# A nanobody against an insect ankyrin repeat protein

A leucine stood out on one helix of our target, an ankyrin repeat protein from Endopterygota, the insects with complete metamorphosis. It offered a greasy foothold on a surface rich in glutamates.

The target, possibly one domain of a larger protein, was: MEEKKNSSVGLQIEAPSPTPDRMNFDIDLGNLPKPLTIEEKKYLLAVERGDVANVRRMLQKALRTKSVNINCVDSLGRGALTLAIDGENLEMVELLVIMGVETKDALLEAINQEFVEAVELLLEHEELIHKDGELYSWQKVDINTAQYSREITPLILAAHKNNYEIIKLLLDRGATLPQPHLSIQII

The starting nanobody was: QVQLVESGGGLVQAGGSLRLSCTASGRTFSIALMAWFRQAPGKERDRVSAINSRSGLTWYHDSVKGRFTISRDNAKNTVYLQMNSLKPEDTAVYYCAARLSPADYDDNEYKYWGQGTQVTVSS

The two are predicted to dock like this:
Amino acid sequence: MEEKKNSSVGLQIEAPSPTPDRMNFDIDLGNLPKPLTIEEKKYLLAVERGDVANVRRMLQKALRTKSVNINCVDSLGRGALTLAIDGENLEMVELLVIMGVETKDALLEAINQEFVEAVELLLEHEELIHKDGELYSWQKVDINTAQYSREITPLILAAHKNNYEIIKLLLDRGATLPQPHLSIQII
Amino acid sequence: QVQLVESGGGLVQAGGSLRLSCTASGRTFSIALMAWFRQAPGKERDRVSAINSRSGLTWYHDSVKGRFTISRDNAKNTVYLQMNSLKPEDTAVYYCAARLSPADYDDNEYKYWGQGTQVTVSS
């Protein structure tokens, strides 16, 4: 019996049986996303409120004790860094980045908010942790699939926003647009 | 062209402190990152700490977090590595290195290196 997506058990159950099969599937919530702990809720709330001193303390404790998943997300899928970007709180963004919170889509989120200082900080952070031989997130262009790339890049989003400061930050760092192609039109 | 000159190495007892300096000259406006590496005899060269030239964001290897502090003085084009609570395993040649801005260079590797400064931590 595999404790896979559920608390349910082996699937070869003899058909006409008064077995309580259905109580393993309907009531067992073991396959549901793990709910936030109280400490994780406090952490995300402190971020949303801009309480940088408290968040710093919570992150330091979490890194020592592993008691809080610093990459946890709320019911809307927003992590701490997303909340800080939404609040346009540069000090909070910087703290979360320095303490090692995953950046995931934060660059795109910062561009979408036109939060120029956060964009620059996130670009500089990626440069700092970058490993030789890997492309930067803004340099990834799906040239080999030339036919139907739908992926939004940082430069495409910045161009869509007509934000020349962000466009300049990206161009200075080697971002490019996909080459024009007969079947691909971006923007 | 960038030149890097390290100083501040030496012999120190365990638990002691040293401050390394790295002064950059030449086309310093092209530098995106300054970093400290170290190499112990018979081992690979490892990055110890780095600082972004524009933002001042810092990075530390786990083995030195809380003990080492990287900082910079832009007016002097100098980066410092304050090394506290030194251990015998910190013994190595320490190198300063610079990585150029992506816009000025097509290679993301550290291109410029100093000659190194010996740090020896006695038991």

Every structure and every verdict on binding here came from computation, with nothing measured. Residues are numbered sequentially along each chain, without an antibody numbering scheme.

That leucine was the target's Leu128. The binder's Leu33, Leu57 and Trp59 gathered around it, and framework Arg47 hydrogen-bonded to its backbone. A script made each design from the parent, meaning the best design up to that point.

## P102L

We began in CDR3, where the binder's Pro102 rested against target Arg173. With leucine there, the design came out behind in the prediction and was dropped. No reliable pose emerged, so we could only suspect that the larger, greasy side chain suited this polar edge poorly.

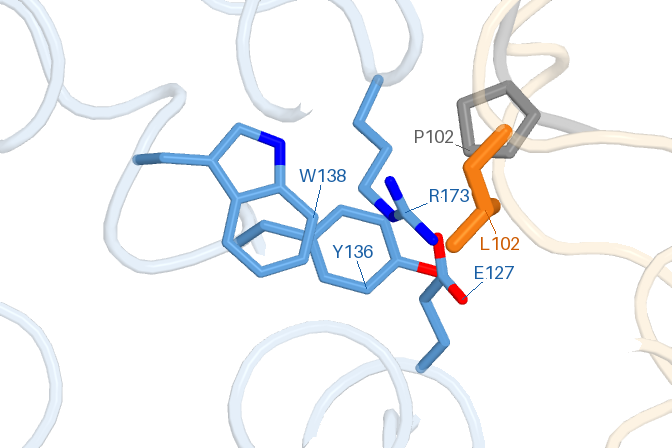
P102L is overlaid on the parent's pose near target Glu127, Tyr136, Trp138 and Arg173, with the old side chain gray, the new one orange and target residues blue. In every panel, a dashed line is a polar contact in that particular model; the text follows the consensus of the predictions, so the two can differ.

## L33K and L57W

Both binder leucines touched target Leu128, and Leu57 also met Ile98, Glu124 and His125. The calculation disfavored the pair, and we kept the parent. The pose became uncertain. A charge beside Leu128 or a bulky indole against the helices could have been responsible.

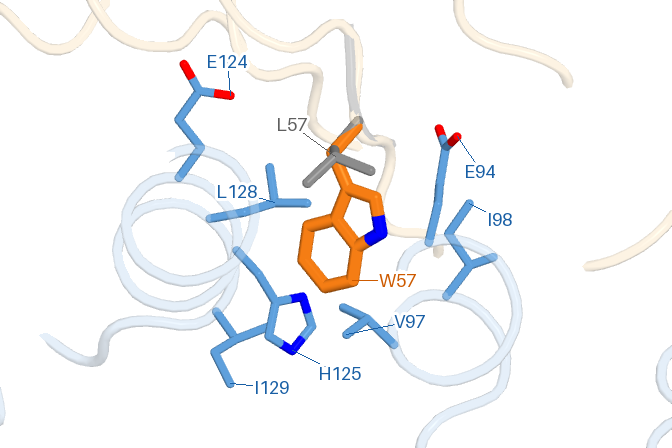
L57W is overlaid on the parent's pose near target Ile98, His125 and Leu128.

## E109R

The binder's Glu109, in CDR3, only grazed target Asp132. Reversing its charge was expected to enhance affinity, and this design became the parent. Arg109 formed a salt bridge with Asp132 and lay against Gly133, while binder Asn108 gained hydrogen bonds to target Gly133 and Gln139. Turning repulsion into attraction was the likely benefit.

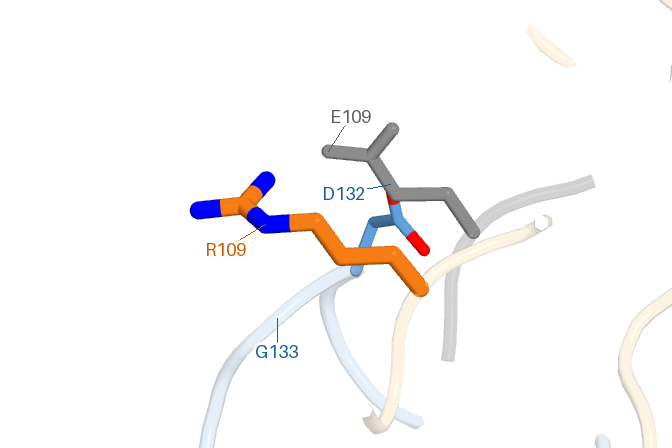
E109R is shown with target Asp132 and Gly133.

## S55Y and Y105K

In CDR2, the binder's Ser55 hydrogen-bonded to target Glu124, while Tyr105 in CDR3 had no lasting contact. This design came out far ahead in the prediction, and both substitutions were carried forward.

The binder shifted. Tyr55 lay across target Glu120, Leu121 and Glu124, hydrogen-bonding to Glu120 and the backbone of Glu117. Binder Arg54 left the like-charged target Arg173 and paired with Glu120, and Lys105 met target Gly174. Tyrosine can both cover a helix and donate a hydrogen bond, which made it the plausible driver, although the pair was not separated.

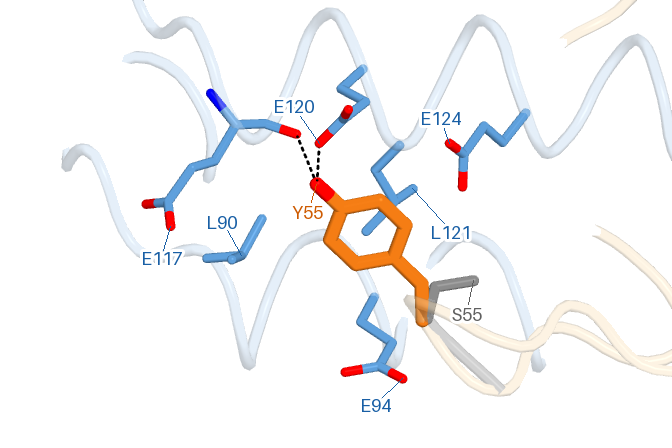
S55Y is shown near target Glu117, Glu120, Leu121 and Glu124, with the old binder overlaid on the new pose.

## A50L and Y55F

The binder's Ala50 brushed target Leu128, and Tyr55 held the contacts just described. The design ranked far worse and was set aside. It had no dependable pose. Crowding at position 50, loss of the tyrosine hydroxyl, or both might have explained that.

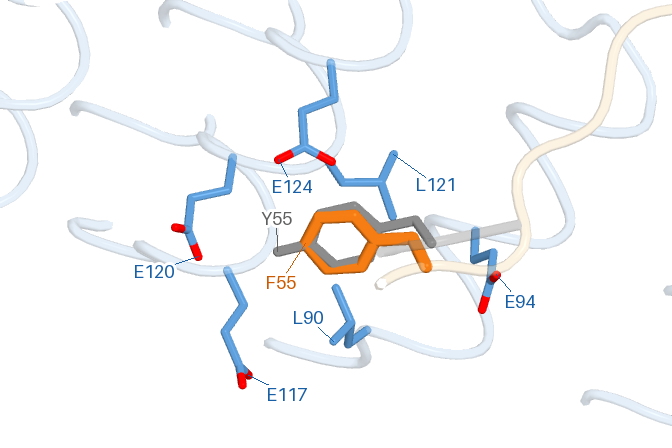
Y55F is shown near target Glu117, Glu120, Leu121 and Glu124.

## S101T

The binder's Ser101 made no consistent contact with the target. The calculation disfavored threonine, so serine stayed. Thr101 barely reached target Arg173, while binder Arg54 lost its salt bridge to target Glu124. The added methyl may have disturbed the fit indirectly.

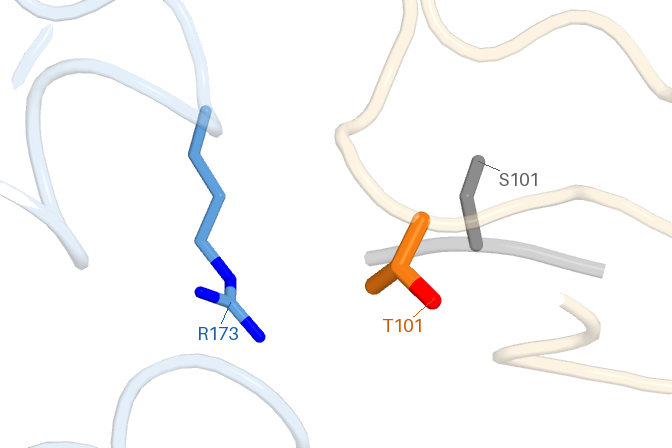
S101T is shown with target Arg173.

## N52Q and A103H

The binder's Asn52 hydrogen-bonded to target Glu124, and Ala103 skimmed target Asp172. Together, these substitutions were expected to reduce affinity, and neither was kept.

Gln52 reached target Glu127 and Leu128, and His103 bonded to the backbone of Asp172. But the pose moved, breaking the Arg54 salt bridge to target Glu124 and the Tyr55 hydrogen bond to target Glu120. The new contacts apparently did not repay those losses.

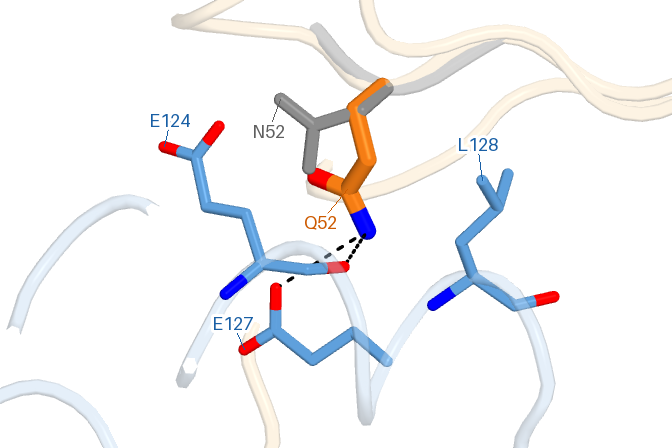
N52Q is shown near target Glu124, Glu127 and Leu128, with the old binder overlaid on the new pose.

## W59F

The binder's Trp59 covered target Leu128 and Ile129. Phenylalanine ranked worse, leaving the parent in place. The smaller ring kept Leu128 but lost Ile129, suggesting that this hydrophobic patch rewarded the indole's full reach.

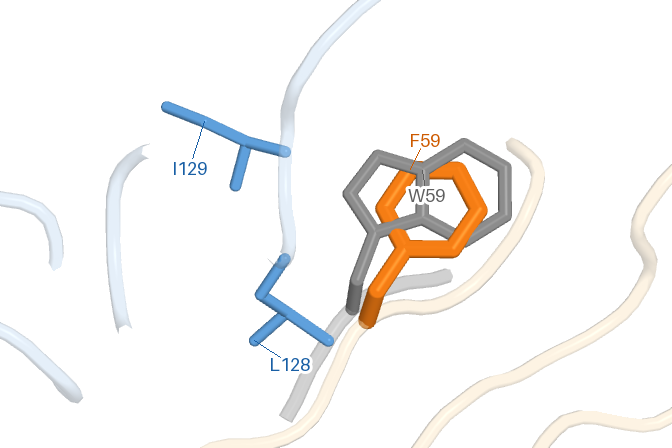
W59F is shown with target Leu128 and Ile129.

## A103S

The binder's Ala103 had only a glancing contact with target Asp172. Serine came out about level in the prediction and was not adopted. It found no steady partner, and binder Pro102 traded target Arg173 for Asp172. A small side chain here seemed to contribute little either way.

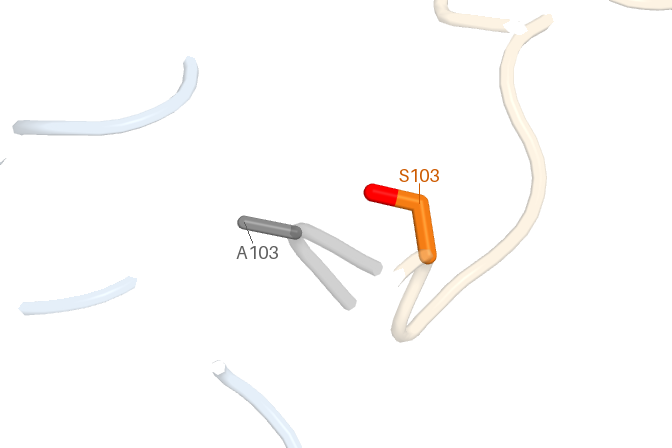
A103S is shown with the old binder overlaid on the new pose and no target residue close enough to draw.

## N52R and R54N

The binder's Asn52 bonded to target Glu124, and Arg54 formed salt bridges with both Glu120 and Glu124. Swapping them was strongly disfavored by the calculation, and the parent stood.

Arg52 paired with Glu124 and Asn54 bonded to target Glu94, but the binder moved and its Tyr55 lost hold of target Glu117 and Glu120. The loop's net charge was unchanged, so the placement of that charge probably mattered.

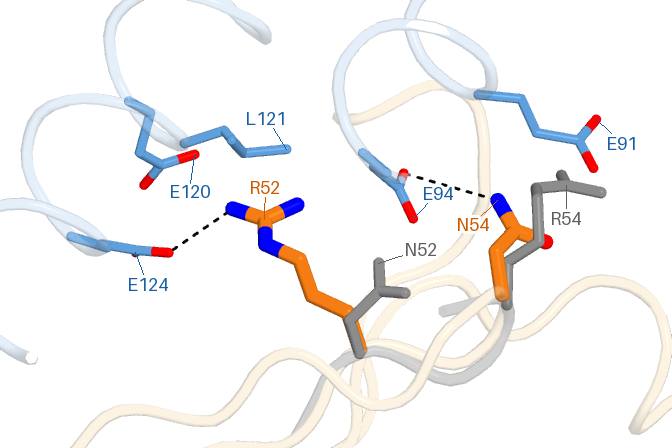
N52R and R54N are shown near target Glu94, Glu120, Leu121 and Glu124, with the old binder overlaid on the new pose.

## Y55S and N108D

The binder's Tyr55 spanned target Glu117 to Glu124, while Asn108 lightly touched target Tyr136. The design fell far behind in the prediction and was discarded.

Ser55 made only a hydrogen bond to Glu124, Asp108 bonded to target His130, and binder Arg54 lost target Glu120. Removing the ring looked costly, though adding an acid near an acidic target could also have hurt.

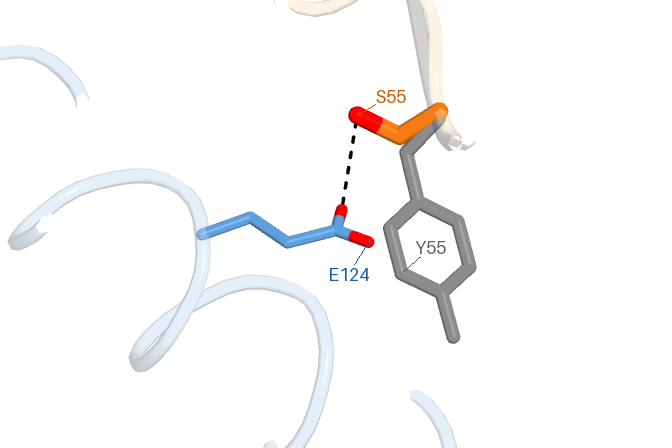
Y55S is shown with target Glu124, with the old binder overlaid on the new pose.

## R99A and P102A

The binder's Arg99 grazed target Glu127, and Pro102 leaned on target Arg173. The double alanine ranked worse and went no further. Ala99 had no stable contact and Ala102 met target Glu124, while binder Arg54 and Leu57 lost packing on target Glu124 and Ile98, respectively. Trimming CDR3 may thus have unsettled CDR2.

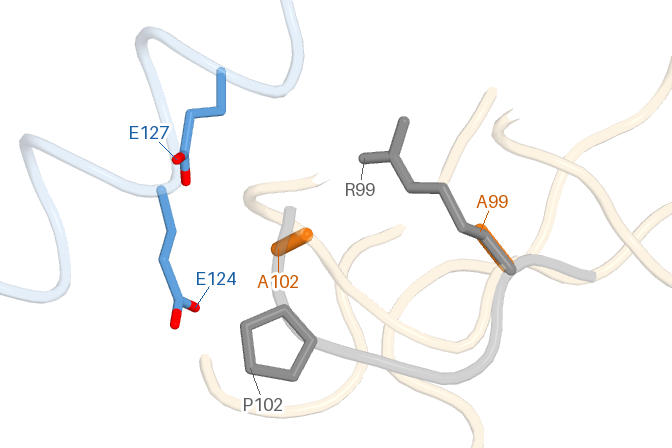
R99A and P102A are shown near target Glu124 and Glu127, with the old binder overlaid on the new pose.

## N52S, S53V and Y55S

The binder's Asn52 bonded to target Glu124, Ser53 had no regular partner, and Tyr55 covered Glu120, Leu121 and Glu124. This combination was expected to reduce affinity sharply, so we retained the parent.

Ser52 barely reached the target, Val53 made no steady contact, and Ser55 bonded only to Glu124. Binder Arg54 also lost its packing on the glutamates. Again, serine at 55 accompanied a large setback, though never as the sole change.

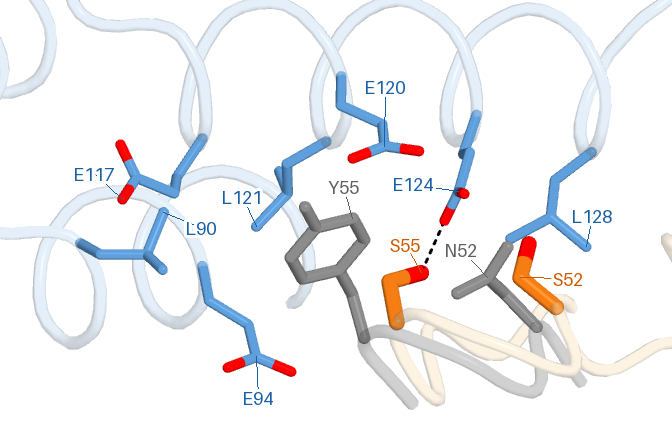
Y55S and N52S are shown near target Glu120, Leu121, Glu124 and Leu128.

## F29S, L33V and P102N

The binder's Phe29 had no persistent contact, Leu33 touched target Leu128, and Pro102 met target Arg173. The calculation favored this design, and it became the parent.

Ser29 stayed out of the interface, Val33 kept Leu128, and Asn102 brushed target Glu127 and Asp172. Binder Tyr55 added packing on target Glu94. These modest changes did not clearly explain the gain or single out a substitution.

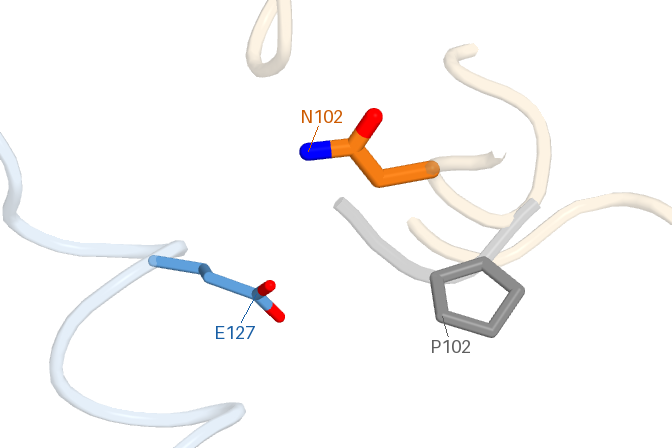
P102N is shown with target Glu127, with the old binder overlaid on the new pose.

## A50L and Y55F on the new parent

The binder's Ala50 still skimmed target Leu128, while Tyr55 now also reached target Glu94. The pair ranked far worse and was rejected again. Once more the pose was unresolved, so the new background had not relieved the suspected crowding or hydroxyl loss.

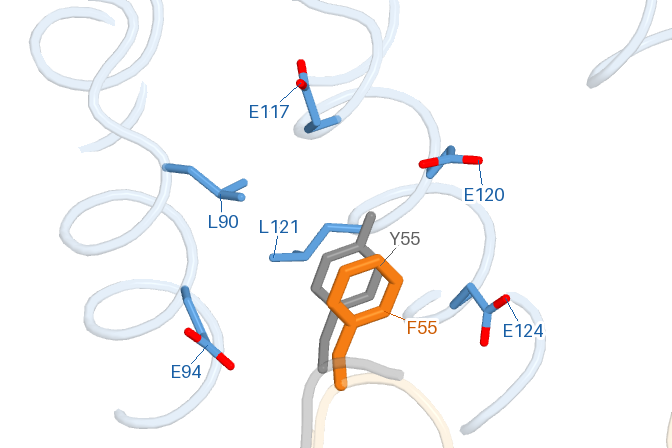
Y55F is shown near target Glu94, Glu117, Glu120 and Glu124.

## Y55F, L57Q and R99K

The binder's Tyr55 bonded to target Glu117 and Glu120, Leu57 sat against target Val97, Leu121 and His125, and Arg99 grazed target Glu127 and Leu128. The design came out behind in the prediction, and the parent remained.

In a shifted pose, Phe55 still covered the helix but lacked the hydroxyl's bonds. Gln57 traded packing for a hydrogen bond to His125, and Lys99 bonded to target Glu127 and Tyr136. These polar gains presumably fell short of the losses. Because Phe55 allowed a pose here, Leu50 became more suspect in the earlier pairs.

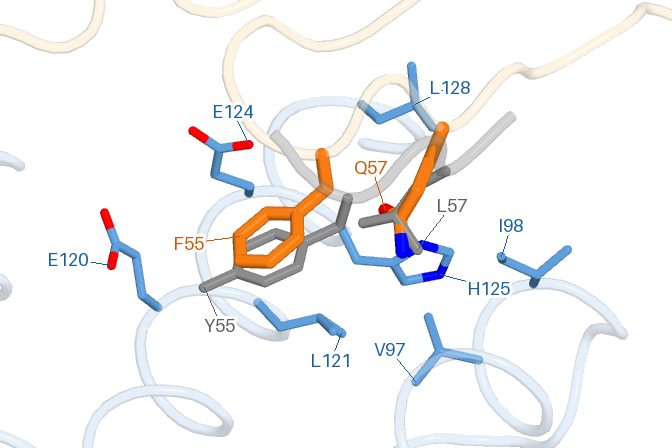
Y55F and L57Q are shown near target Val97, Glu120, Leu121, Glu124 and His125.

## L57Y

The binder's Leu57 nestled against target Val97, Leu121 and His125. Tyrosine was strongly disfavored by the calculation and was not kept. No trustworthy pose was found, as in the design carrying Trp57, suggesting too little room for a large aromatic ring.

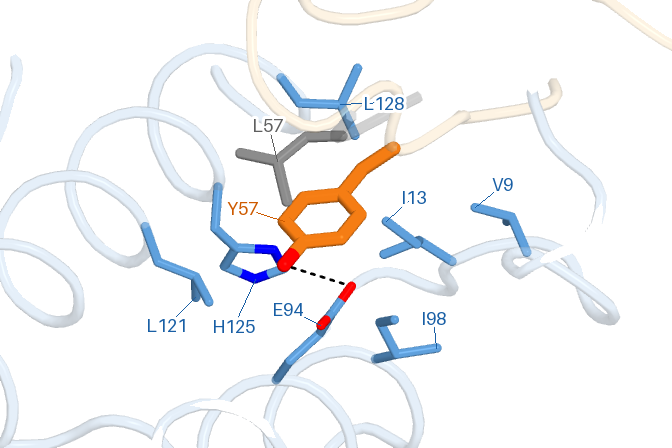
L57Y is shown near target Ile98, Leu121, His125 and Leu128.

## The resulting nanobody and its site

The best design carried F29S, L33V, S55Y, P102N, Y105K and E109R. It ranked far better than the start, with a confidently predicted interface.

Its sequence was: QVQLVESGGGLVQAGGSLRLSCTASGRTSSIAVMAWFRQAPGKERDRVSAINSRYGLTWYHDSVKGRFTISRDNAKNTVYLQMNSLKPEDTAVYYCAARLSNADKDDNRYKYWGQGTQVTVSS

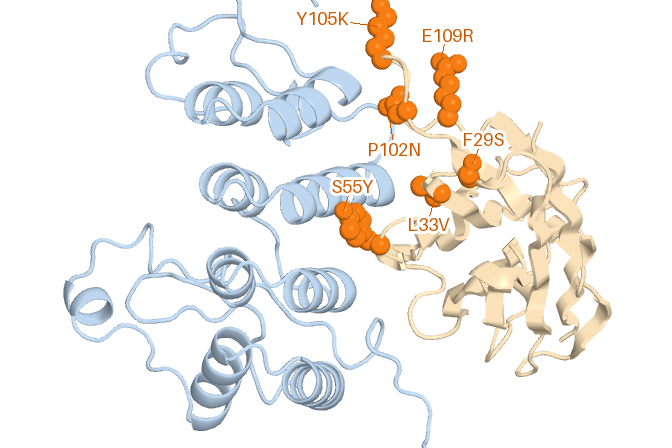
The final complex is shown with the target pale blue, the binder pale orange and side chains that differ from the start as orange spheres.

The predictions favored a CDR2-led grip on two kinds of surface. On the acidic one, target Glu120 and Glu124 suited arginine at binder position 54, asparagine at 52 and tyrosine at 55, whose ring also covered target Leu121. On the hydrophobic one, target Leu128 and Ile129 suited tryptophan at 59, with valine or leucine at 33 and Arg47 bonding to the backbone. Leucine at binder position 57 fitted against target Val97, Leu121 and His125.

At the edge, binder Asn108 bonded to target Tyr136. Arginine was favored over glutamate at 109, although its salt bridge was not among the final contacts.

The calculations argued against large aromatics at binder position 57, a smaller ring at 59, leucine at 102 and threonine at 101. With less certainty, since these came in combinations, they also disfavored enlarging Ala50, replacing Tyr55 or moving the charge away from position 54.